Q: The target is a fungal adenine phosphoribosyltransferase: MSSSSAPNASAQVTGHSTSHSSSAAELASLKVSLRAALRQFPDFPSPGILFEDILPIFADPTLHEALIRSLELHILESSGGQKPDVIVGLEARGFLMGPSLALRLGAAFVPVRKQGKLPGPCETQGYEKEYGTDFFQMQAGSIKPGQKVIVVDDIIATGGSAKAGGELIQKMGGELLGFIFLLELEFLHGRDKLPAPVHTLLTGQA

The starting minibinder is: PELTPKQLEEFMQLYEALVIYADDEDIVEDIAEHMDELLEKYGLTAEEAKQAAQAQAPEKYNEAIRRGMEVYKAFLEREAQR

Here is the predicted structure of the unmutated complex.
């Protein structure tokens, strides 16, 4: 009989400043819980493929909390404790976690949307593609010169919308600290075109 | 034409991704651009790659190939009308 789940008798609730070690352990534990919560569709769309659906994370308040805490911890670890002034979310699924994350970090939240969807004066950035040009916008003045910014979205593919969002931020004088995604389509190599560090929370879908 | 095992794997990955993300037009466009890159690299038309994949992959994968190709063609039709 296996009882490897025996509790660690030395574990205790404490306010001690060992938070770096406990933060890394907390993040690792949260990632295990988040990955376990992905809804799985085996043999979709083909035999041997396992499609993983992230929506159950948002539908459960405890998992949603865990996701936002994971992103918070990751940001603080990867930036050496440097907090962003603004979280920028890319339309539309970056809006699922962006506002909550911003609130946790004491940051503003600013959306990037496709052209024509934001009111008032906007800054616009084109992203040229094989099939024409997409245009992305942020409201004028939403990023102030010198503000530190992190961009979030649920999935990175070719990185085009993320790159356009980063360029908009830089055009307004913001300092890009990085890009954070939940999932990544690695075969599209999108991270290679982004001008700041790229982090994917749920890598290695093992 | 006959696909190498690597080429077959690459096209299958694209067909499957097209099916998974069929309702996300931005991701479909990204995948379609990668499809076009592979087709050019290997000197194939989309129809040649589809036919070769269907001939070489086990029959149980044919639905994913068919549906992935439908998503790709629908995207191309929308782009041709812009």
């Amino acid at each position: 009989m296996s009882s490897s789940s025996a509790p660690n008798a030395s574990a205790q609730v404490t306010g001690h400043s060992t938070s770096h070690s406990s933060s890394a352990a907390e993040l690792a534990s949260l990632k295990v819980s988040l990955r376990a919560a992905l809804r799985q569709f085996p043999d979709f769309p083909s035999p041997g493929i396992l499609f993983e659906d992230i929506l159950p994370i948002f539908a459960d308040p405890t998992l949603h909390e865990a996701l936002i805490r994971s992103l918070e911890l990751h940001i603080l670890e990867s930036s050496g404790g440097q907090k962003p002034d603004v979280i920028v979310g890319l339309e539309a699924r970056g809006f699922l976690m962006g506002p909550s994350l911003a609130l946790r970090l004491g940051a503003a939240f600013v959306p990037v949307r496709k052209q024509g969807k934001l009111p008032g004066p906007c800054e616009t950035q084109g992203y040229e593609k094989e099939y024409g040009t997409d245009f992305f916008q942020m409201q004028a003045g939403s990023i102030k010169p010198g503000q530190k910014v992190i961009v979030v979205d649920d999935i990175i593919a070719t990185g085009g919308s993320a790159k356009a969002g980063g360029e908009l931020i830089q055009k307004m004088g913001g300092e890009l600290l990085g890009f954070i995604f939940l999932l990544e389509l690695e075969f599209l190599h999108g991270r290679d075109k982004l001008p700041a560090p790229v982090h994917t929370l749920l890598t290695g879908q093992a | 034409p006959e696909l190498t095992p690597k080429q077959l794997e690459e096209f299958m990955q694209l067909y499957e991704a097209l099916v998974i993300y069929a309702d996300d037009e931005d991701i479909v466009e990204d995948i379609a651009e990668h499809m076009d890159e592979l087709l050019e690299k290997y000197g194939l038309t989309a129809e040649e790659a589809k036919q070769a994949a269907q001939a070489q992959a086990p029959e149980k994968y044919n639905e994913a190939i068919r549906r992935g190709m439908e998503v790709y063609k629908a995207f191309l039709e929308r782009e041709a009308q812009r």

A: All structures and outcomes here are computed predictions, not measurements.

Q: The first trial changes binder Glu79, which rests against target Tyr131, to Ala. Does that help or harm predicted binding?

A: Neither, really. Alanine keeps the Tyr131 contact, suggesting that it doesn't need glutamate's charge or length. The starting design remains the running best.

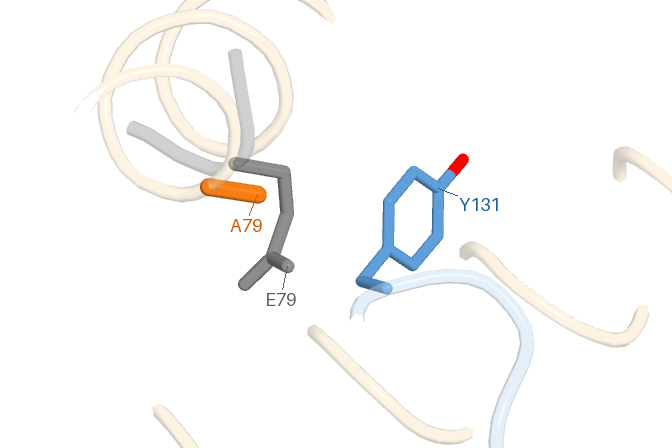
Glu79 to Ala beside target Tyr131, with the old side chain gray, the new one orange and the target blue. Each close-up shows one of several predicted models, with close polar atoms joined by dashes; some don't hold up in repeat predictions, and the text doesn't count them.

Q: Binder Asp30 touches target Ala157 and Thr158, hydrogen-bonding to the threonine's side chain and backbone. Is complex formation predicted to be favored or disfavored by Asp30 to Leu?

A: Strongly disfavored. No reliable pose emerges, plausibly because leucine cannot supply those hydrogen bonds.

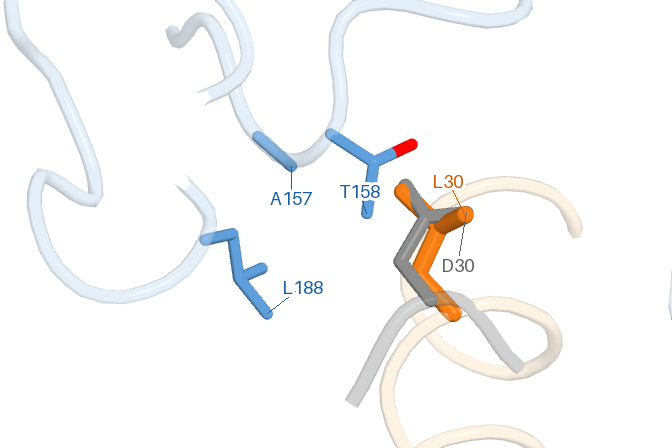
Asp30 to Leu near target Ala157, Thr158 and Leu188.

Q: Is Asp30 to Ile, facing that same target loop, predicted to be the better binder?

A: No, far worse than the running best, and its placement is uncertain too. A differently branched hydrocarbon seems no substitute for the polar group, so Asp30 stays.

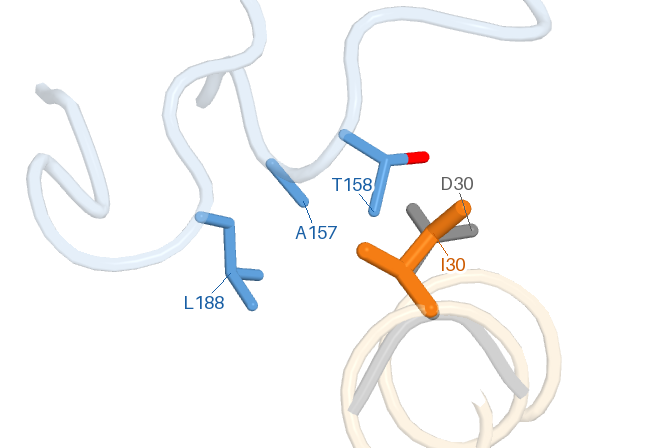
Asp30 to Ile, overlaid on the earlier pose, near target Ala157, Thr158 and Leu188.

Q: Next come Glu33 to Asn and Leu76 to Met. Binder Glu33 lies along target Lys129, Glu130 and Tyr131, hydrogen-bonding to Glu130's backbone, while binder Leu76 touches Tyr131. What is the expected affinity change?

A: A decrease, with no dependable pose. Asparagine may be too short for the backbone bond, but either mutation could be responsible.

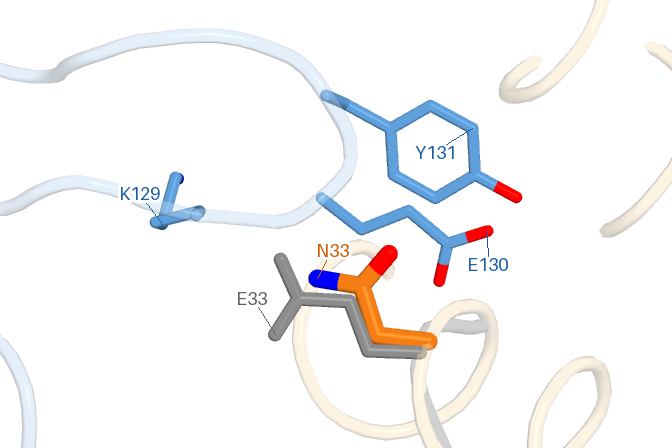
Glu33 to Asn, overlaid on the earlier pose, with target Lys129, Glu130 and Tyr131.

Q: Binder Glu25 has no lasting contact with the target. Would Glu25 to Asp help or hurt the modelled interaction?

A: Neither. Aspartate keeps the charge and likewise makes no consistent contact, which probably explains the tie. The running best is unchanged.

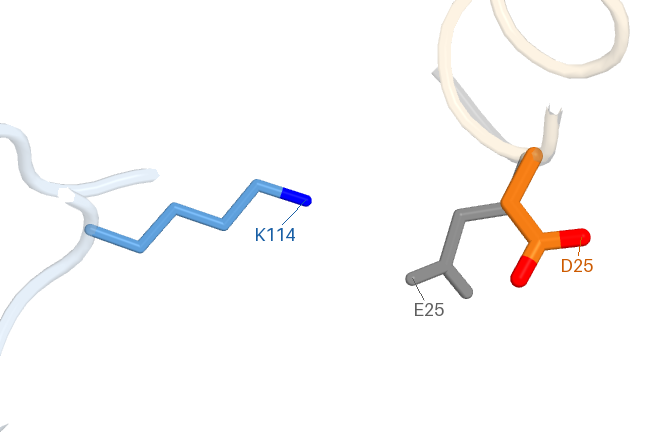
Glu25 to Asp, shown with target Lys114.

Q: Binder Glu9 doesn't engage the target, and binder Ile31 only grazes target Leu188. Do Glu9 to Lys and Ile31 to Leu together help or harm predicted binding?

A: They help, and this becomes the running best. Lys9 remains unengaged, while Leu31 settles against Phe187 and Leu188 on a target helix. Better hydrophobic packing is a plausible reason, though the charge reversal could also contribute.

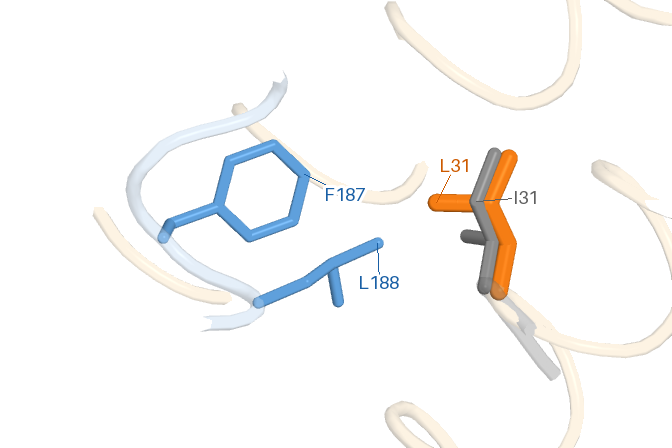
Ile31 to Leu beside target Phe187 and Leu188.

Q: On this background, does the prediction favor or disfavor the complex when Glu79, still against target Tyr131, goes to Ala?

A: It favors it, so Ala79 joins the running best. Alanine again touches Tyr131. The contacts don't explain why a previously neutral mutation now helps.

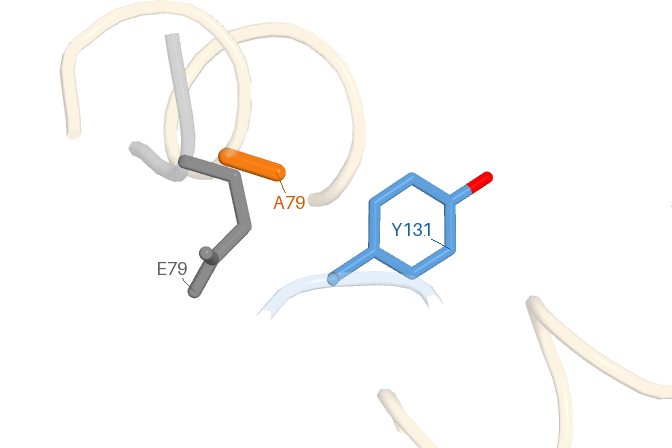
Glu79 to Ala beside target Tyr131.

Q: Binder Asp36 hydrogen-bonds to target Tyr131 but sits against the like-charged Glu130. Binder Arg67 brushes target Pro45 and Ser46. Is Asp36 to His with Arg67 to Ile predicted to bind better?

A: No, worse. His36 touches and hydrogen-bonds to Glu130 but gives up the Tyr131 bond, and Ile67 holds no contact. Those losses may outweigh the relief of repulsion, though the mutations can't be judged separately.

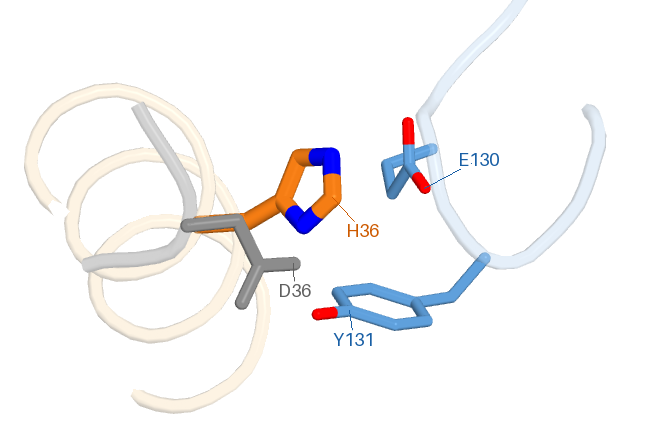
Asp36 to His with target Glu130 and Tyr131.

Q: Leu14, on the binder's first helix, leans on target Phe187. What affinity change is expected from Leu14 to Val?

A: An increase, and Val14 is carried forward. Valine only skims Phe187, so added contact here isn't the reason. A smaller side chain may give the ring room to settle among neighboring binder residues.

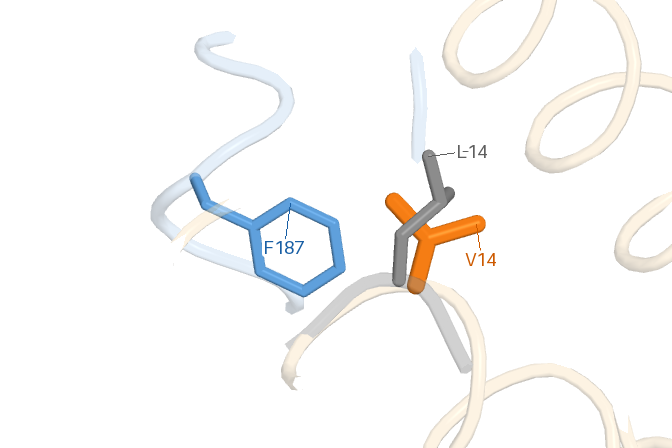
Leu14 to Val beside target Phe187.

Q: Binder Glu29 touches target Lys129 and Tyr131 and forms a salt bridge with the lysine, close to target Asp134. Would Glu29 to Asp help or hurt in the prediction?

A: Hurt, badly. The salt bridge and the nearby like charge persist, but the Tyr131 contact goes. Reach probably matters as well as charge.

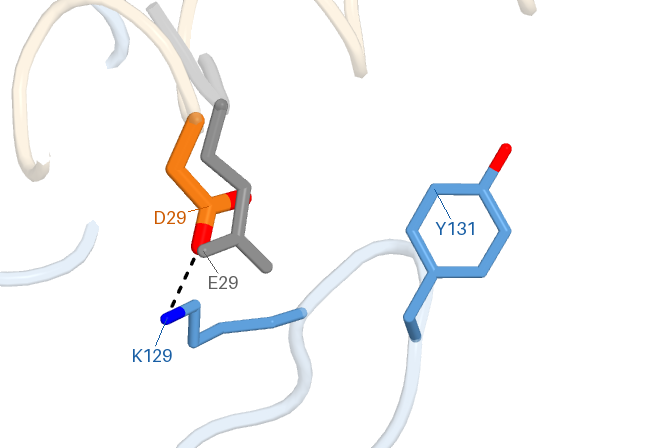
Glu29 to Asp with target Lys129 and Tyr131.

Q: Binder Leu76 rests on target Tyr131, whose backbone now hydrogen-bonds to binder Arg82. Do Leu76 to Gly and Arg82 to Leu help or harm computed binding?

A: They harm it greatly, leaving no trustworthy pose. Glycine removes a packing side chain and can loosen a helix, while leucine lacks arginine's hydrogen-bonding group. Either or both could be the cause.

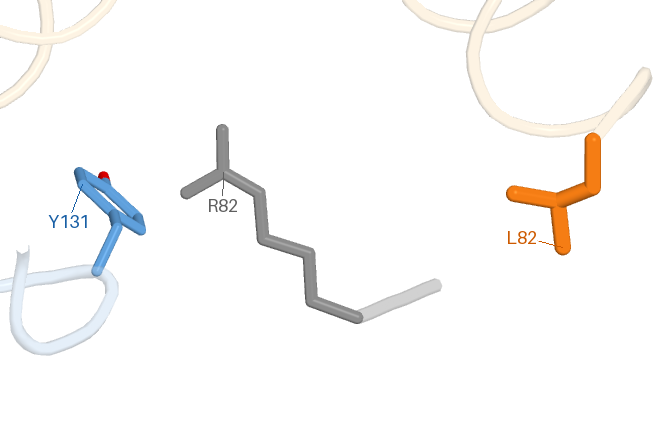
Arg82 to Leu, overlaid on the earlier pose, near target Tyr131.

Q: Binder Asp30 still touches target Ala157 and hydrogen-bonds to Thr158. Is the modelled complex favored or disfavored by Asp30 to Tyr?

A: Heavily disfavored. Tyrosine touches both residues without the hydrogen bond, and binder Glu33 loses contact with target Lys129. Together with leucine and isoleucine, this suggests that the site needs a small hydrogen-bond acceptor.

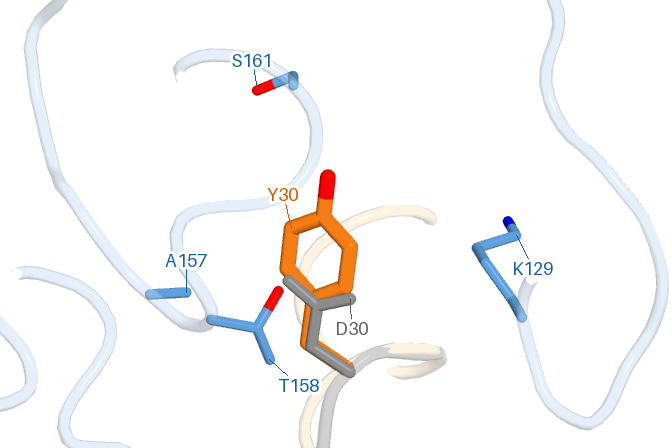
Asp30 to Tyr with target Lys129, Ala157, Thr158 and Ser161.

Q: Binder Asp26 forms a salt bridge with target Lys114, near the target's acidic Asp134. Is Asp26 to Thr predicted to be the better binder?

A: No, predicted worse. Neutral threonine hardly reaches Lys114. The salt bridge seems worth more than any repulsion from Asp134 costs.

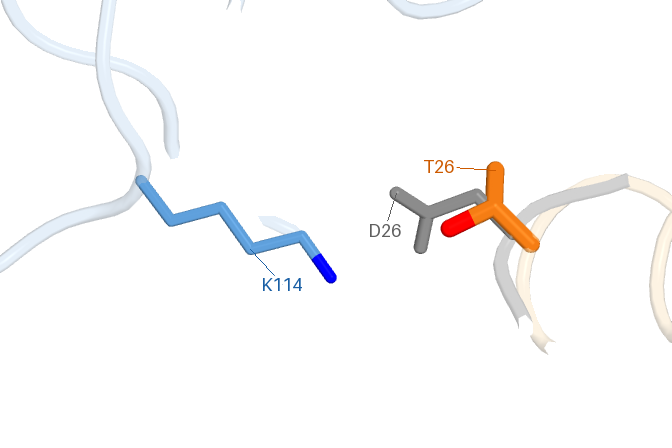
Asp26 to Thr beside target Lys114.

Q: Binder Val14 lightly brushes target Phe187. How is affinity expected to change with Val14 to Met?

A: It is expected to fall. Methionine restores fuller contact with Phe187, but binder Ile20 loses target Phe51, and binder Glu33 nears the like charge of target Glu130. Valine outranks both longer residues, so bulk here may disturb the fit elsewhere.

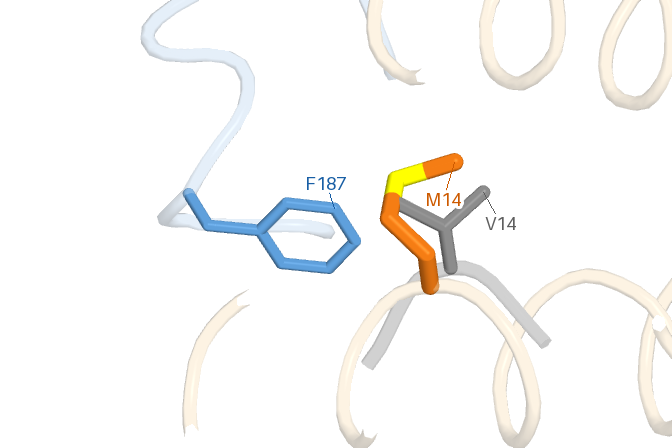
Val14 to Met beside target Phe187.

Q: Binder Ile27 makes only glancing contact with target Ile155 and Leu185. Would Ile27 to Ser help or hurt the predicted interaction?

A: Hurt, by a wide margin. Serine keeps no regular contact, and the pose shifts. Binder Glu16 and Val19 lose target Ile49 and Pro45, respectively, and binder Glu33 approaches target Glu130. Isoleucine's hydrophobic bulk may help hold the binder's helices in position.

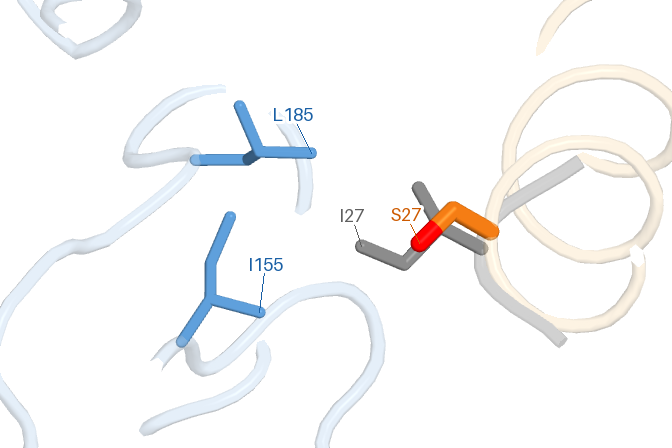
Ile27 to Ser near target Ile155 and Leu185.

Q: Binder Glu29 pairs with target Lys129 and touches Tyr131. Does Glu29 to Ser help or harm modelled binding?

A: It harms it. A hydrogen bond to Lys129 replaces the salt bridge. Binder positions 29 and 33 both lose Tyr131, although binder Ala32 picks it up. Lost reach again fits, but the contacts don't establish why serine costs less than aspartate.

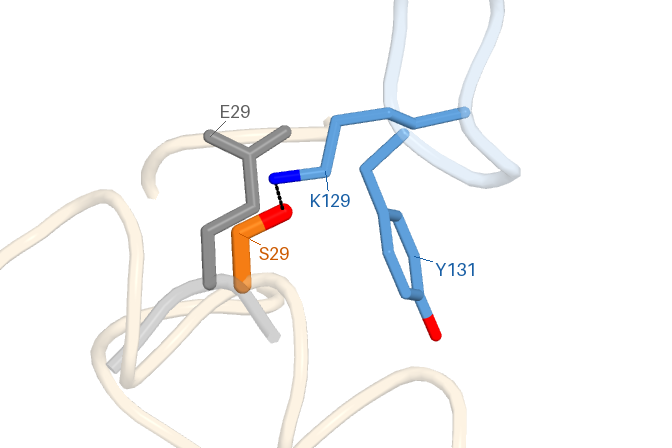
Glu29 to Ser with target Lys129 and Tyr131.

Q: Now Glu29 to Met, at that same salt bridge, comes with Asp36 to Phe, where the aspartate touches target Glu130 and hydrogen-bonds to Tyr131. Is the predicted complex favored or disfavored?

A: Strongly disfavored. Met29 touches Lys129 and Phe36 touches Glu130, but the salt bridge and both positions' Tyr131 contacts vanish, as does binder Arg82's bond to that tyrosine's backbone. Binder Glu16 gains a hydrogen bond to target Ser46, and binder Ile20 meets target Phe44, apparently without compensating. Neither mutation can be singled out.

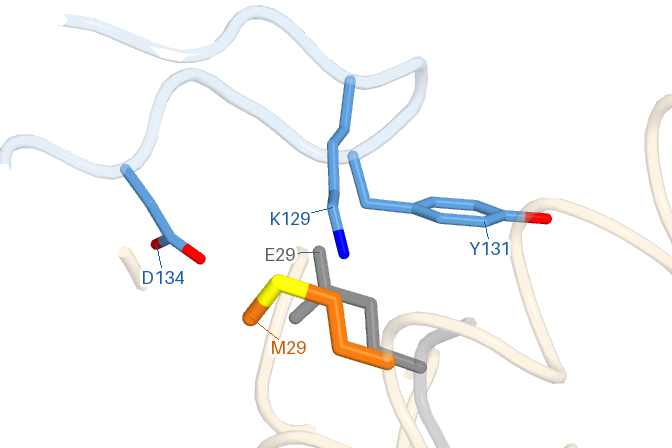
Glu29 to Met with target Lys129, Tyr131 and Asp134.

Q: Which design is best overall?

A: The one carrying Glu9 to Lys, Leu14 to Val, Ile31 to Leu and Glu79 to Ala. It is predicted to bind far better than the start, with a confidently modelled interface.

Its sequence is: PELTPKQLKEFMQVYEALVIYADDEDIVEDLAEHMDELLEKYGLTAEEAKQAAQAQAPEKYNEAIRRGMEVYKAFLERAAQR

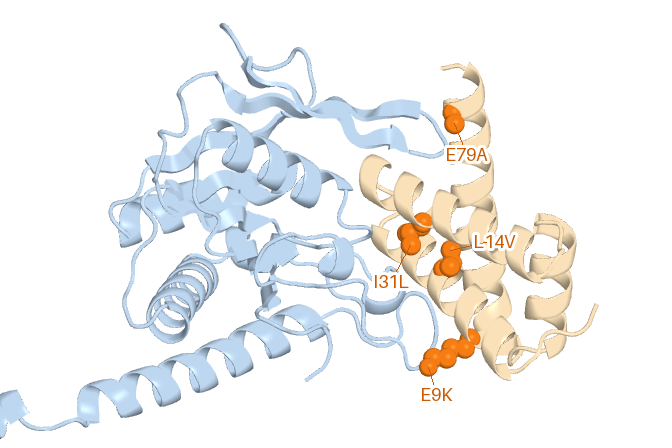
The final complex, with the target pale blue, the binder pale orange and side chains that differ from the start as orange spheres.

Q: What does this target want from a binder?

A: The predictions favor an acidic second helix with side chains of the right length: Asp26 for target Lys114, Glu29 spanning target Lys129 and Tyr131, and Asp30 hydrogen-bonding to target Thr158. They also support keeping binder Glu33, Asp36, Leu76 and Arg82 around target Tyr131, though that evidence comes only from paired mutations. Alanine suffices at position 79.

Toward the target's hydrophobic Ile155, Leu185, Phe187 and Leu188, they favor fitted nonpolar side chains on the binder: compact Val14, Ile27 despite its light contact, and Leu31, tested only alongside Lys9. They argue against hydrophobic or aromatic replacements at position 30, shorter residues at 29, longer ones at 14, a small polar one at 27, and giving up the salt bridges to the target's lysines.